# Mutating a nanobody against uridine kinase

The target is uridine kinase from Bacillaceae.

Target sequence: MENIVLNIISKAKIDNRFILGIDGLSRSGKTTLVKKVSKDSQDKKTPFYVFHMDDHIVEHDKRYNTGYKEWFEYYHLQWDVQWDVQWLIDHFFKKLKEASELKLPFYDKESDTPIYRNIKLSSKCIILIEGVFIQRSEWKRFFDYVVFLDCPRDKRFLRESSSTQKNVEKFRNRYWKAEDYYLITEGPINQADLVIKEKERF

Starting nanobody, numbered sequentially along the chain: QVQLQESGGGLVQAGGSLRLSCAASGYTFSITAMGWYRQAPGKEREFVAAIDTDGYTVYADSVKGRFTISRDNAKNTVYLQMNSLKPEDTAVYYCAALTRDPYPRIYWGQGTQVTVSS

Predicted structure:
């Protein structure tokens, strides 16, 4: 997986910025892959920035117990106080090509609050963005290239904590329903520029 | 592993109705949702409607209130009732089936033409 992503980056025409999306369902290995690629790219003198979409989620009371179904909360309410509308588009995605600095909220789990940070971006760089649901129609146009990590559900579920694995009903109603909604409504596997399959456990 | 066969397309005047059917065969126990996409000439394929195994439905905004998706579990068949058709609904309509065994995958039908004349 890492070598495939490194090859994509090496073939990119980096005359300004290259925005690479790493998509995949929860526990598909996105974060681990992006960390490995980032570490190996630091030695190549091209500035490299990593954004994890889970860092930019809203406070707990805005994404839980809202009166909506749990899958709707997970799919639509994770990243915006106003239901996937304009804020991340205006303050993050639209700025990726040209802004020299970003001011972004980072969700702090301990305090359950956003903590704003300033991030300086080089005019020529590689920007990796990883997360679930990143090929939704509101965001897809901002990526130059998207890789989808295709990992079997049983293998991904074994990566969850033992306490999570014992709460299958919550997992089904919140996470798997949102995944199925994403898969059927946005077609991310068909629209990704590359699909990387992880071997089925046998 | 899943084969999809659409039927029910055709030519209809604006304001008319059509009912599309899609029968799934093969490895159908792994299907978790079925639905419809459409593609007009020169445009990208777009989502229309889907229904999951619990009967939960979702619609694109452009068809909400005019189209109804339903299913017959015994026949592994999904239906799209299209009412109040507009010329803008003219497209090839594709059945889609989402499976999750072992990899998530969408299977596509061959498509059926729907033409709405003014």
């Amino acid at each position: 997986m890492e070598n495939i992503v490194l090859n994509i980056i090496s073939k990119a025409k980096i005359d300004n910025r290259f925005i690479l999306g790493i998509d995949g369902l929860s526990r598909s290995g996105k974060t681990t892959l992006v960390k490995k690629v980032s570490k190996d790219s630091q030695d190549k003198k091209t500035p490299f920035y990593v954004f994890h979409m889970d860092d930019h989620i809203v406070e707990h009371d805005k994404r839980y117990n809202t009166g909506y179904k749990e899958w709707f909360e997970y799919y639509h309410l994770q990243w915006d106080v106003q239901w996937d509308v304009q804020w991340l588009i205006d303050h993050f995605f639209k700025k990726l090509k040209e802004a020299s600095e970003l001011k972004l909220p980072f969700y702090d789990k301990e305090s359950d609050t956003p903590i704003y940070r300033n991030i300086k971006l080089s005019s020529k760089c590689i920007i990796l963005i990883e997360g679930v649901f990143i090929q939704r129609s509101e965001w897809k146009r901002f990526f130059d290239y998207v890789v989808f990590l295709d990992c079997p559900r049983d293998k991904r579920f074994l990566r969850e904590s033992s306490s999570t694995q014992k709460n299958v009903e919550k997992f089904r109603n919140r996470y798997w329903k949102a995944e199925d909604y994403y898969l059927i409504t946005e077609g991310p596997i068909n629209q990704a520029d590359l699909v990387i399959k992880e071997k089925e456990r046998f | 592993q899943v084969q999809l066969q659409e039927s029910g397309g055709g030519l209809v005047q604006a304001g008319g109705s059509l009912r599309l059917s899609c029968a799934a065969s093969g490895y159908t126990f792994s299907i978790t949702a079925m639905g419809w996409y459409r593609q007009a000439p020169g445009k990208e394929r777009e989502f229309v409607a889907a229904i999951d195994t619990d009967g939960y439905t979702v619609y694109a905004d452009s068809v909400k209130g005019r189209f109804t998706i339903s299913r017959d579990n015994a026949k592994n068949t999904v239906y799209l009732q299209m009412n109040s058709l507009k010329p803008e609904d003219t497209a090839v309509y594709y059945c889609a089936a989402l499976t999750r065994d072992p990899y998530p995958r969408i299977y596509w039908g061959q498509g059926t033409q729907v033409t709405v004349s003014s």

Every structure here, and every gain, loss or tie, is computed rather than measured.

## Step 1: A33V

The binder's Ala33, in CDR1, makes no consistent contact with the target. What happens when it grows into valine?

The design ranks about the same, so alanine stays. Val33 reaches the target's Asp180 and Ile184, but the added contact brings no predicted benefit.

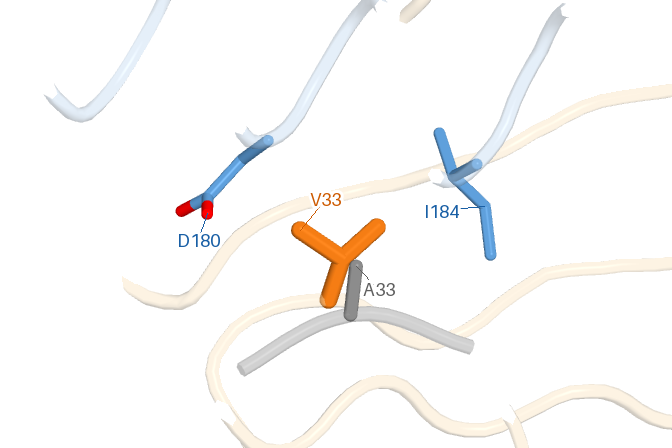
A33V beside the target's Asp180 and Ile184, with the old side chain gray, the new one orange and target residues blue. Here and below, any dashes link polar atoms that lie close in one sampled model; only those that persist from model to model count as bonds in the text.

## Step 2: R100L

Arg100 in CDR3 lies against the target's Arg153, bringing two positive charges together. How does leucine compare?

Predicted affinity rises, and R100L becomes the running best. Leu100 still touches Arg153, and the binder's Pro102 now meets the target's Pro152. The likely gain comes from removing repulsion while keeping contact.

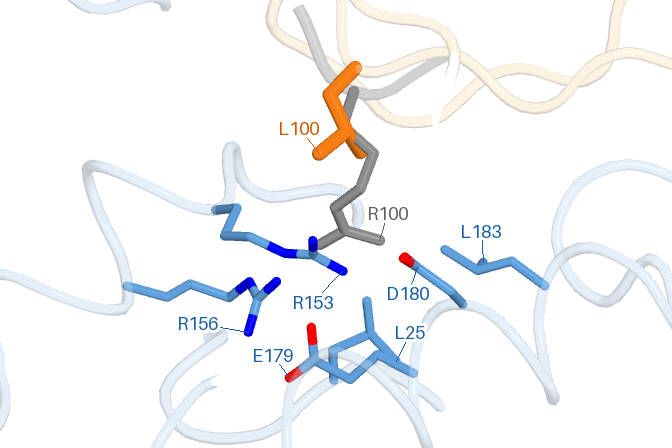
R100L among the target's Arg153, Arg156, Asp180 and Leu183.

## Step 3: L100I/P102E

In CDR3, Leu100 touches the target's Arg153, and Pro102 its Pro152. What follows if they become isoleucine and glutamate?

The pair ranks better and is carried forward. Each new residue keeps the same partner, so the contacts do not explain the gain. A negative charge may suit the neighborhood of Arg153, but neither mutation can be credited alone.

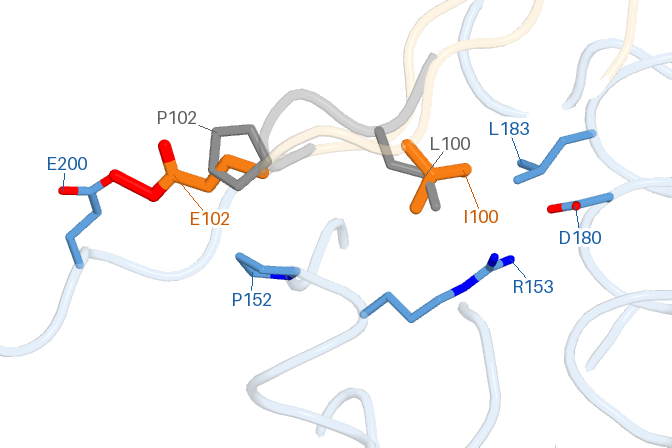
L100I/P102E near the target's Pro152, Arg153 and Glu200.

## Step 4: D52Y

Asp52 in CDR2 forms a salt bridge with the target's Lys177. What does tyrosine do here?

By the model, this design is far less likely to bind, and it is dropped. It cannot be placed reliably on the target. Losing the charge pair probably hurts, and the bulky ring may add crowding.

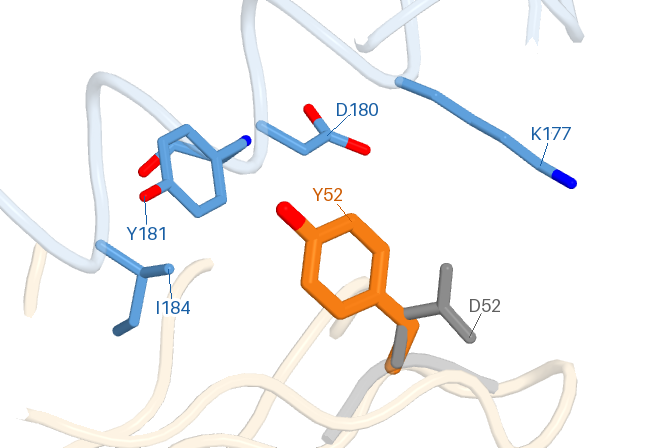
D52Y with the target's Lys177, Asp180, Tyr181 and Ile184.

## Step 5: Y56F

Tyr56 in CDR2 rests against the target's Lys69 and Trp71. Does removing its hydroxyl, to give phenylalanine, matter?

Predicted affinity is essentially unchanged, and the running best keeps tyrosine. Phe56 retains Trp71 but loses Lys69, suggesting that the hydroxyl and the lysine contact contribute little.

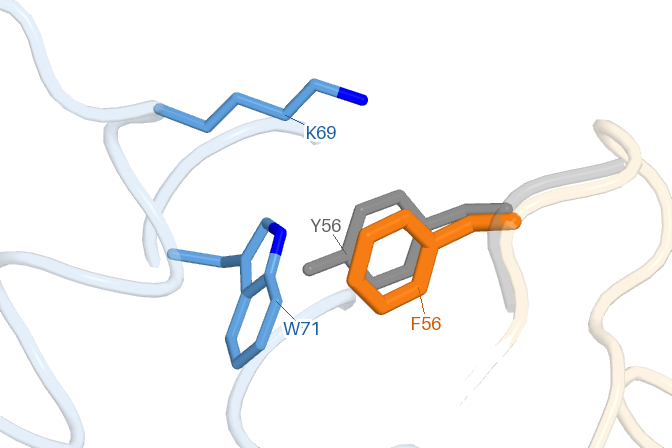
Y56F next to the target's Lys69 and Trp71.

## Step 6: E102M

The binder's Glu102 sits against the target's Pro152. How does uncharged methionine fare in its place?

The modelled interaction gets weaker, so glutamate stays. Met102 only grazes the target's Pro152, Arg153 and Glu200, and the binder's Asp54 loses its salt bridge to the target's Arg172. Glutamate may offer a longer-range attraction to Arg153 that methionine cannot.

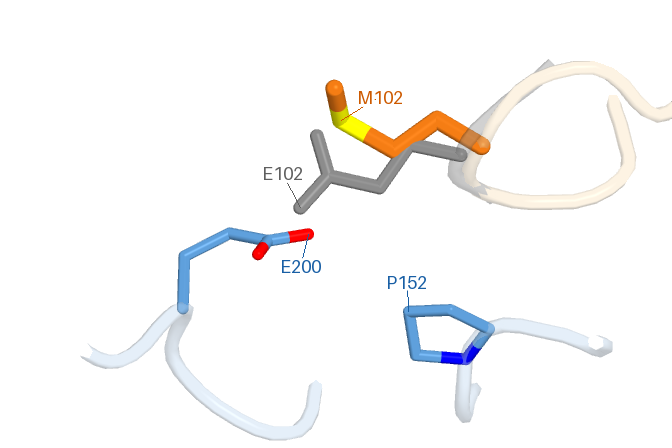
E102M alongside the target's Pro152 and Glu200.

## Step 7: P104R

Pro104 in CDR3 nestles against the target's Asp150, Leu183 and Ile189. What is the effect of arginine?

Predicted affinity falls sharply, and the mutation is discarded. Arg104 touches the target's Leu183 and Arg153, probably repelling the latter. The binder's Asp54, Ile100 and Tyr103 also lose contact with the target's Arg172, Arg153 and Cys151, respectively.

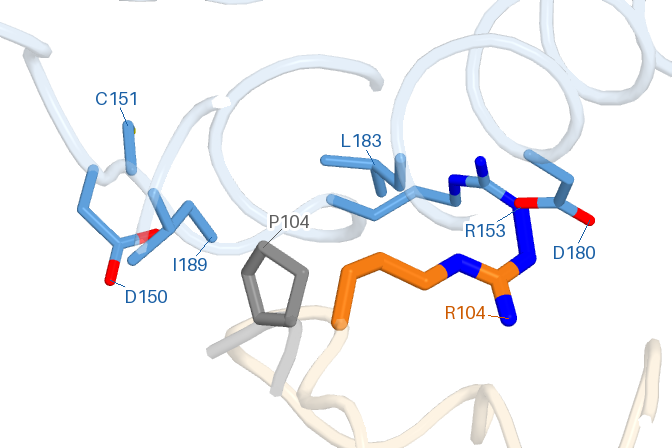
P104R amid the target's Asp150, Arg153, Leu183 and Ile189.

## Step 8: D54Q/Y103W

Asp54 in CDR2 forms salt bridges with the target's Arg172 and Lys177. Tyr103 in CDR3 lies against the target's Asp150, Cys151, Pro152 and Lys197 and hydrogen-bonds to its Glu198 backbone. What if they become glutamine and tryptophan?

The design ranks far worse and is set aside. Gln54 merely brushes Lys177, while Trp103 keeps the packing without the hydrogen bond. The binder's Pro104 leaves the target's Leu183, although framework residues Tyr37 and Trp108 gain contacts. Either mutation could account for the drop.

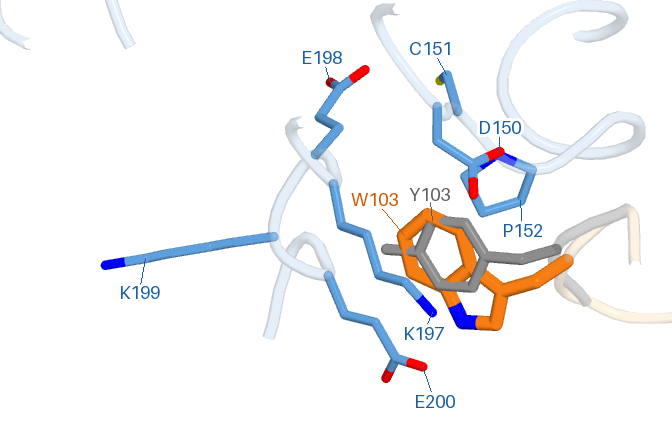
Y103W, one of the pair, with the target's Asp150, Pro152, Lys197 and Glu198.

## Step 9: P104L

The binder's Pro104 contacts the target's Asp150 and its hydrophobic Leu183 and Ile189. How does leucine do there?

The modelled interaction becomes much weaker, so proline remains. Leu104 keeps those partners, reaches the target's Phe148 and hydrogen-bonds to Asp150 through its own backbone. However, the binder's Leu98 and Tyr103 lose the target's Ile184 and Cys151, respectively. Proline's rigidity may hold the loop in shape.

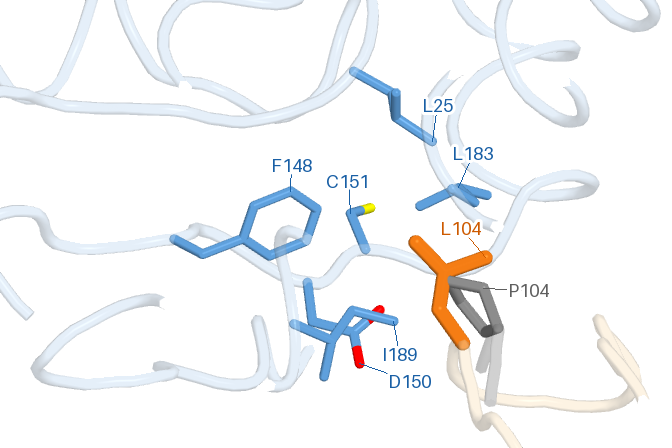
P104L among the target's Phe148, Asp150, Leu183 and Ile189.

## Step 10: P104V

What if the smaller valine replaces the binder's Pro104 against the same target residues?

Predicted affinity falls steeply, and valine is rejected. It keeps proline's partners and adds a backbone hydrogen bond to the target's Asp150. Meanwhile the binder's Thr32 loses its hydrogen bond to the target's Asp180, and Tyr103 again parts from the target's Cys151. That last loss accompanies every replacement tried here, suggesting that proline positions its neighbor.

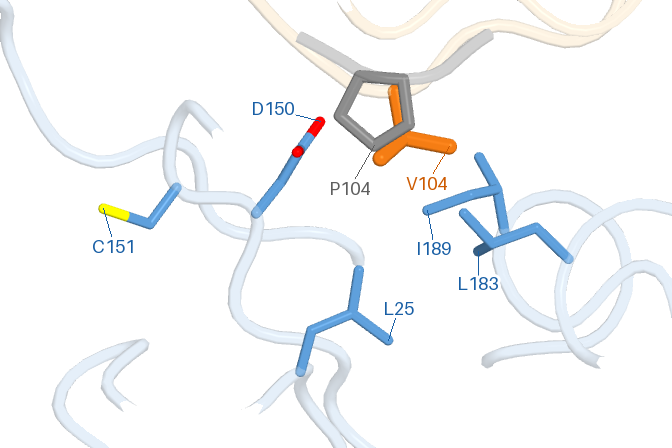
P104V beside the target's Asp150, Cys151, Leu183 and Ile189.

## Step 11: D54E/L98K

The binder's Asp54 pairs with the target's Arg172 and Lys177, while Leu98 in CDR3 touches the target's Asp180, Leu183 and Ile184. What comes of glutamate and lysine at these positions?

The model finds binding far less likely, and neither mutation is kept. No dependable bound structure emerges. Lysine may put a charge against hydrophobic surface, or the longer glutamate may misalign the salt bridges; this step cannot separate the two.

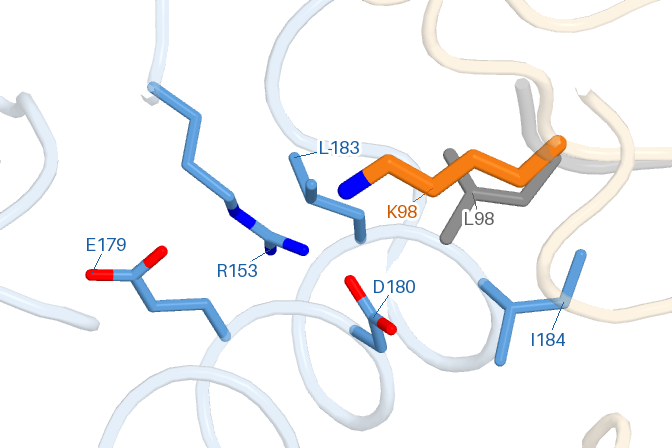
L98K, overlaid on the earlier design's pose, with the target's Asp180, Leu183 and Ile184.

## Step 12: Y103V

The binder's Tyr103 spans two target segments, around Pro152 and Lys197, and hydrogen-bonds to the target's Glu198 backbone. How does valine compare?

It ranks far worse, leaving the running best unchanged. The model cannot settle on a placement for this binder. Valine is probably too short to span the site, and it has no hydroxyl to offer.

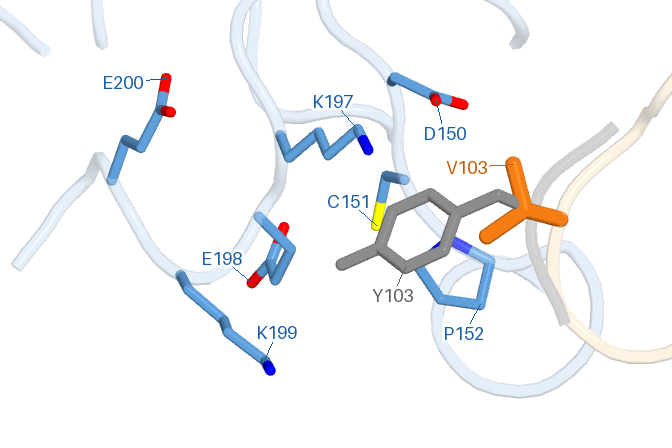
Y103V near the target's Asp150, Pro152, Lys197 and Glu198.

## Step 13: Y103W

What happens when tryptophan takes the place of the binder's Tyr103 between those segments, this time with Asp54 intact?

Predicted affinity drops a long way, so tyrosine stays. Trp103 touches the target's Asp150, Cys151, Pro152, Lys197 and Glu198 but makes no backbone hydrogen bond. This mutation is therefore damaging by itself, probably through the lost hydroxyl or the larger ring. The cost of D54Q remains unknown.

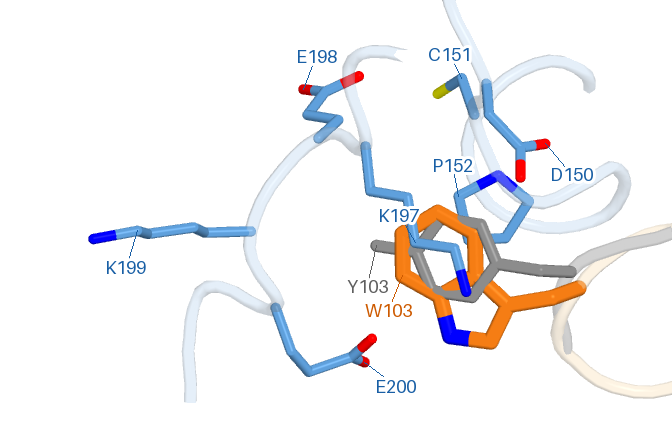
Y103W against the target's Cys151, Pro152, Lys197 and Glu198.

## Step 14: I100H

The binder's Ile100 leans on the target's Arg153. What does histidine change?

The modelled interaction gets stronger, and I100H joins the running best. His100 keeps that contact and hydrogen-bonds to the target's Arg153 and Asp180. The binder's Ile106 replaces Leu98 against the target's Ile184, and Pro104 loses the target's Leu183. Histidine, usually neutral, plausibly satisfies these polar partners without arginine's repulsion.

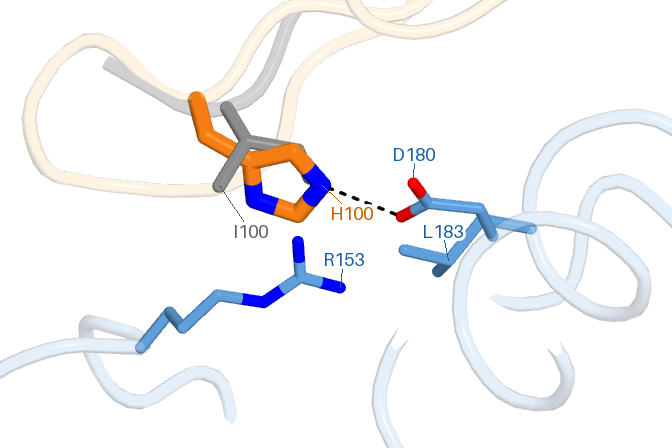
I100H with the target's Arg153, Asp180 and Leu183.

## Step 15: A33V/V58A

The binder's Ala33 now just brushes the target's Ile184, and Val58 in CDR2 touches the target's Tyr181. What if the first grows to valine and the second shrinks to alanine?

The ranking hardly moves, and the pair is not adopted. Val33 meets the target's Asp180 and Ile184, while Ala58 still reaches Tyr181. Since A33V was neutral earlier, both positions seem to tolerate these small changes.

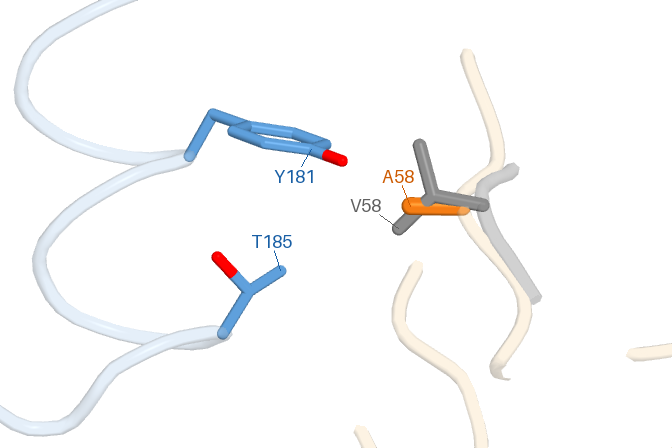
V58A, one of the pair, beside the target's Tyr181 and Thr185.

## Step 16: D52N

The binder's Asp52 pairs with the target's Lys177. How does asparagine, similar in shape but neutral, fare?

The design is less likely to bind, by the model, so aspartate is retained. Asn52 has no lasting target contact, and the binder's Tyr103 loses its packing against the target's Glu198 and a hydrogen bond to its Lys199 backbone. Together with D52Y, this suggests that the charge itself matters.

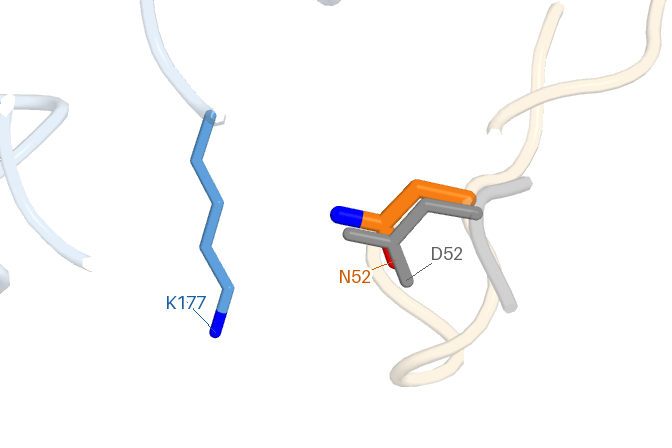
D52N next to the target's Lys177.

## Step 17: Y103Q

In the running best, Tyr103 touches the target's Asp150, Cys151, Pro152, Lys197 and Glu198, and hydrogen-bonds to the backbone of its Glu198 and Lys199. What does glutamine do there?

Predicted affinity falls, and the mutation is dropped. Gln103 keeps only Asp150 and Pro152, while the binder's Glu102 loses Pro152. A polar group without tyrosine's ring and reach appears insufficient.

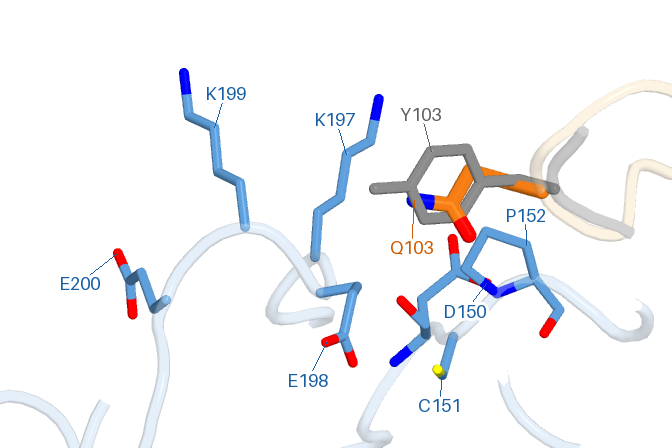
Y103Q among the target's Asp150, Pro152, Glu198 and Lys199.

## Step 18: L98M

The binder's Leu98 now contacts the target's Asp180 and Leu183. What is the result of substituting methionine?

The design ranks worse, so leucine stays. Met98 adds the target's Ile184, but the binder's Tyr56, Glu102 and Tyr103 lose their contacts with the target's Lys69, Pro152 and Lys199, respectively. The longer side chain may shift how the nanobody sits.

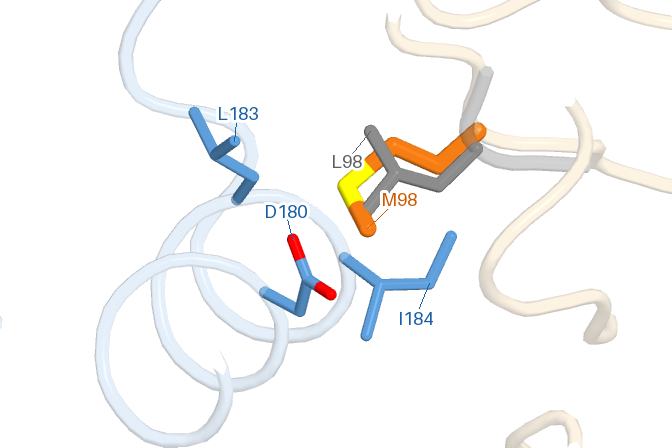
L98M alongside the target's Asp180, Leu183 and Ile184.

## The final design: R100H/P102E

The overall best is the design from step 14. It ranks far better than the start, and its interface is predicted with confidence.

Final sequence: QVQLQESGGGLVQAGGSLRLSCAASGYTFSITAMGWYRQAPGKEREFVAAIDTDGYTVYADSVKGRFTISRDNAKNTVYLQMNSLKPEDTAVYYCAALTHDEYPRIYWGQGTQVTVSS

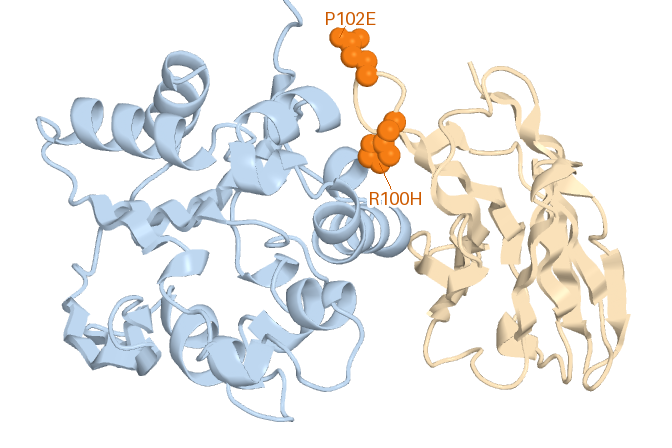
The final complex, with the target pale blue, the binder pale orange and the R100H/P102E side chains as orange spheres.

## What this target wants from a binder

In CDR3, the predictions favor histidine at 100, hydrogen-bonding to the target's Arg153 and Asp180, and glutamate at 102, beside its Pro152. They favor tyrosine at 103, whose ring spans two target segments while it bonds to the target's backbone. Proline at 104 probably shapes the loop, and leucine suits 98, against the target's Leu183.

In CDR2, they favor aspartate at 52, facing the target's Lys177. The binder's Asp54, paired with the target's Arg172 and Lys177, also looks worth keeping, although it is never mutated alone. Binder positions 33, 56 and 58 accept the modest changes tried.

The predictions argue against positive charge near the target's Arg153, against neutralizing the binder's Asp52, and against replacing its Tyr103 or Pro104, even with a residue that touches more of the target.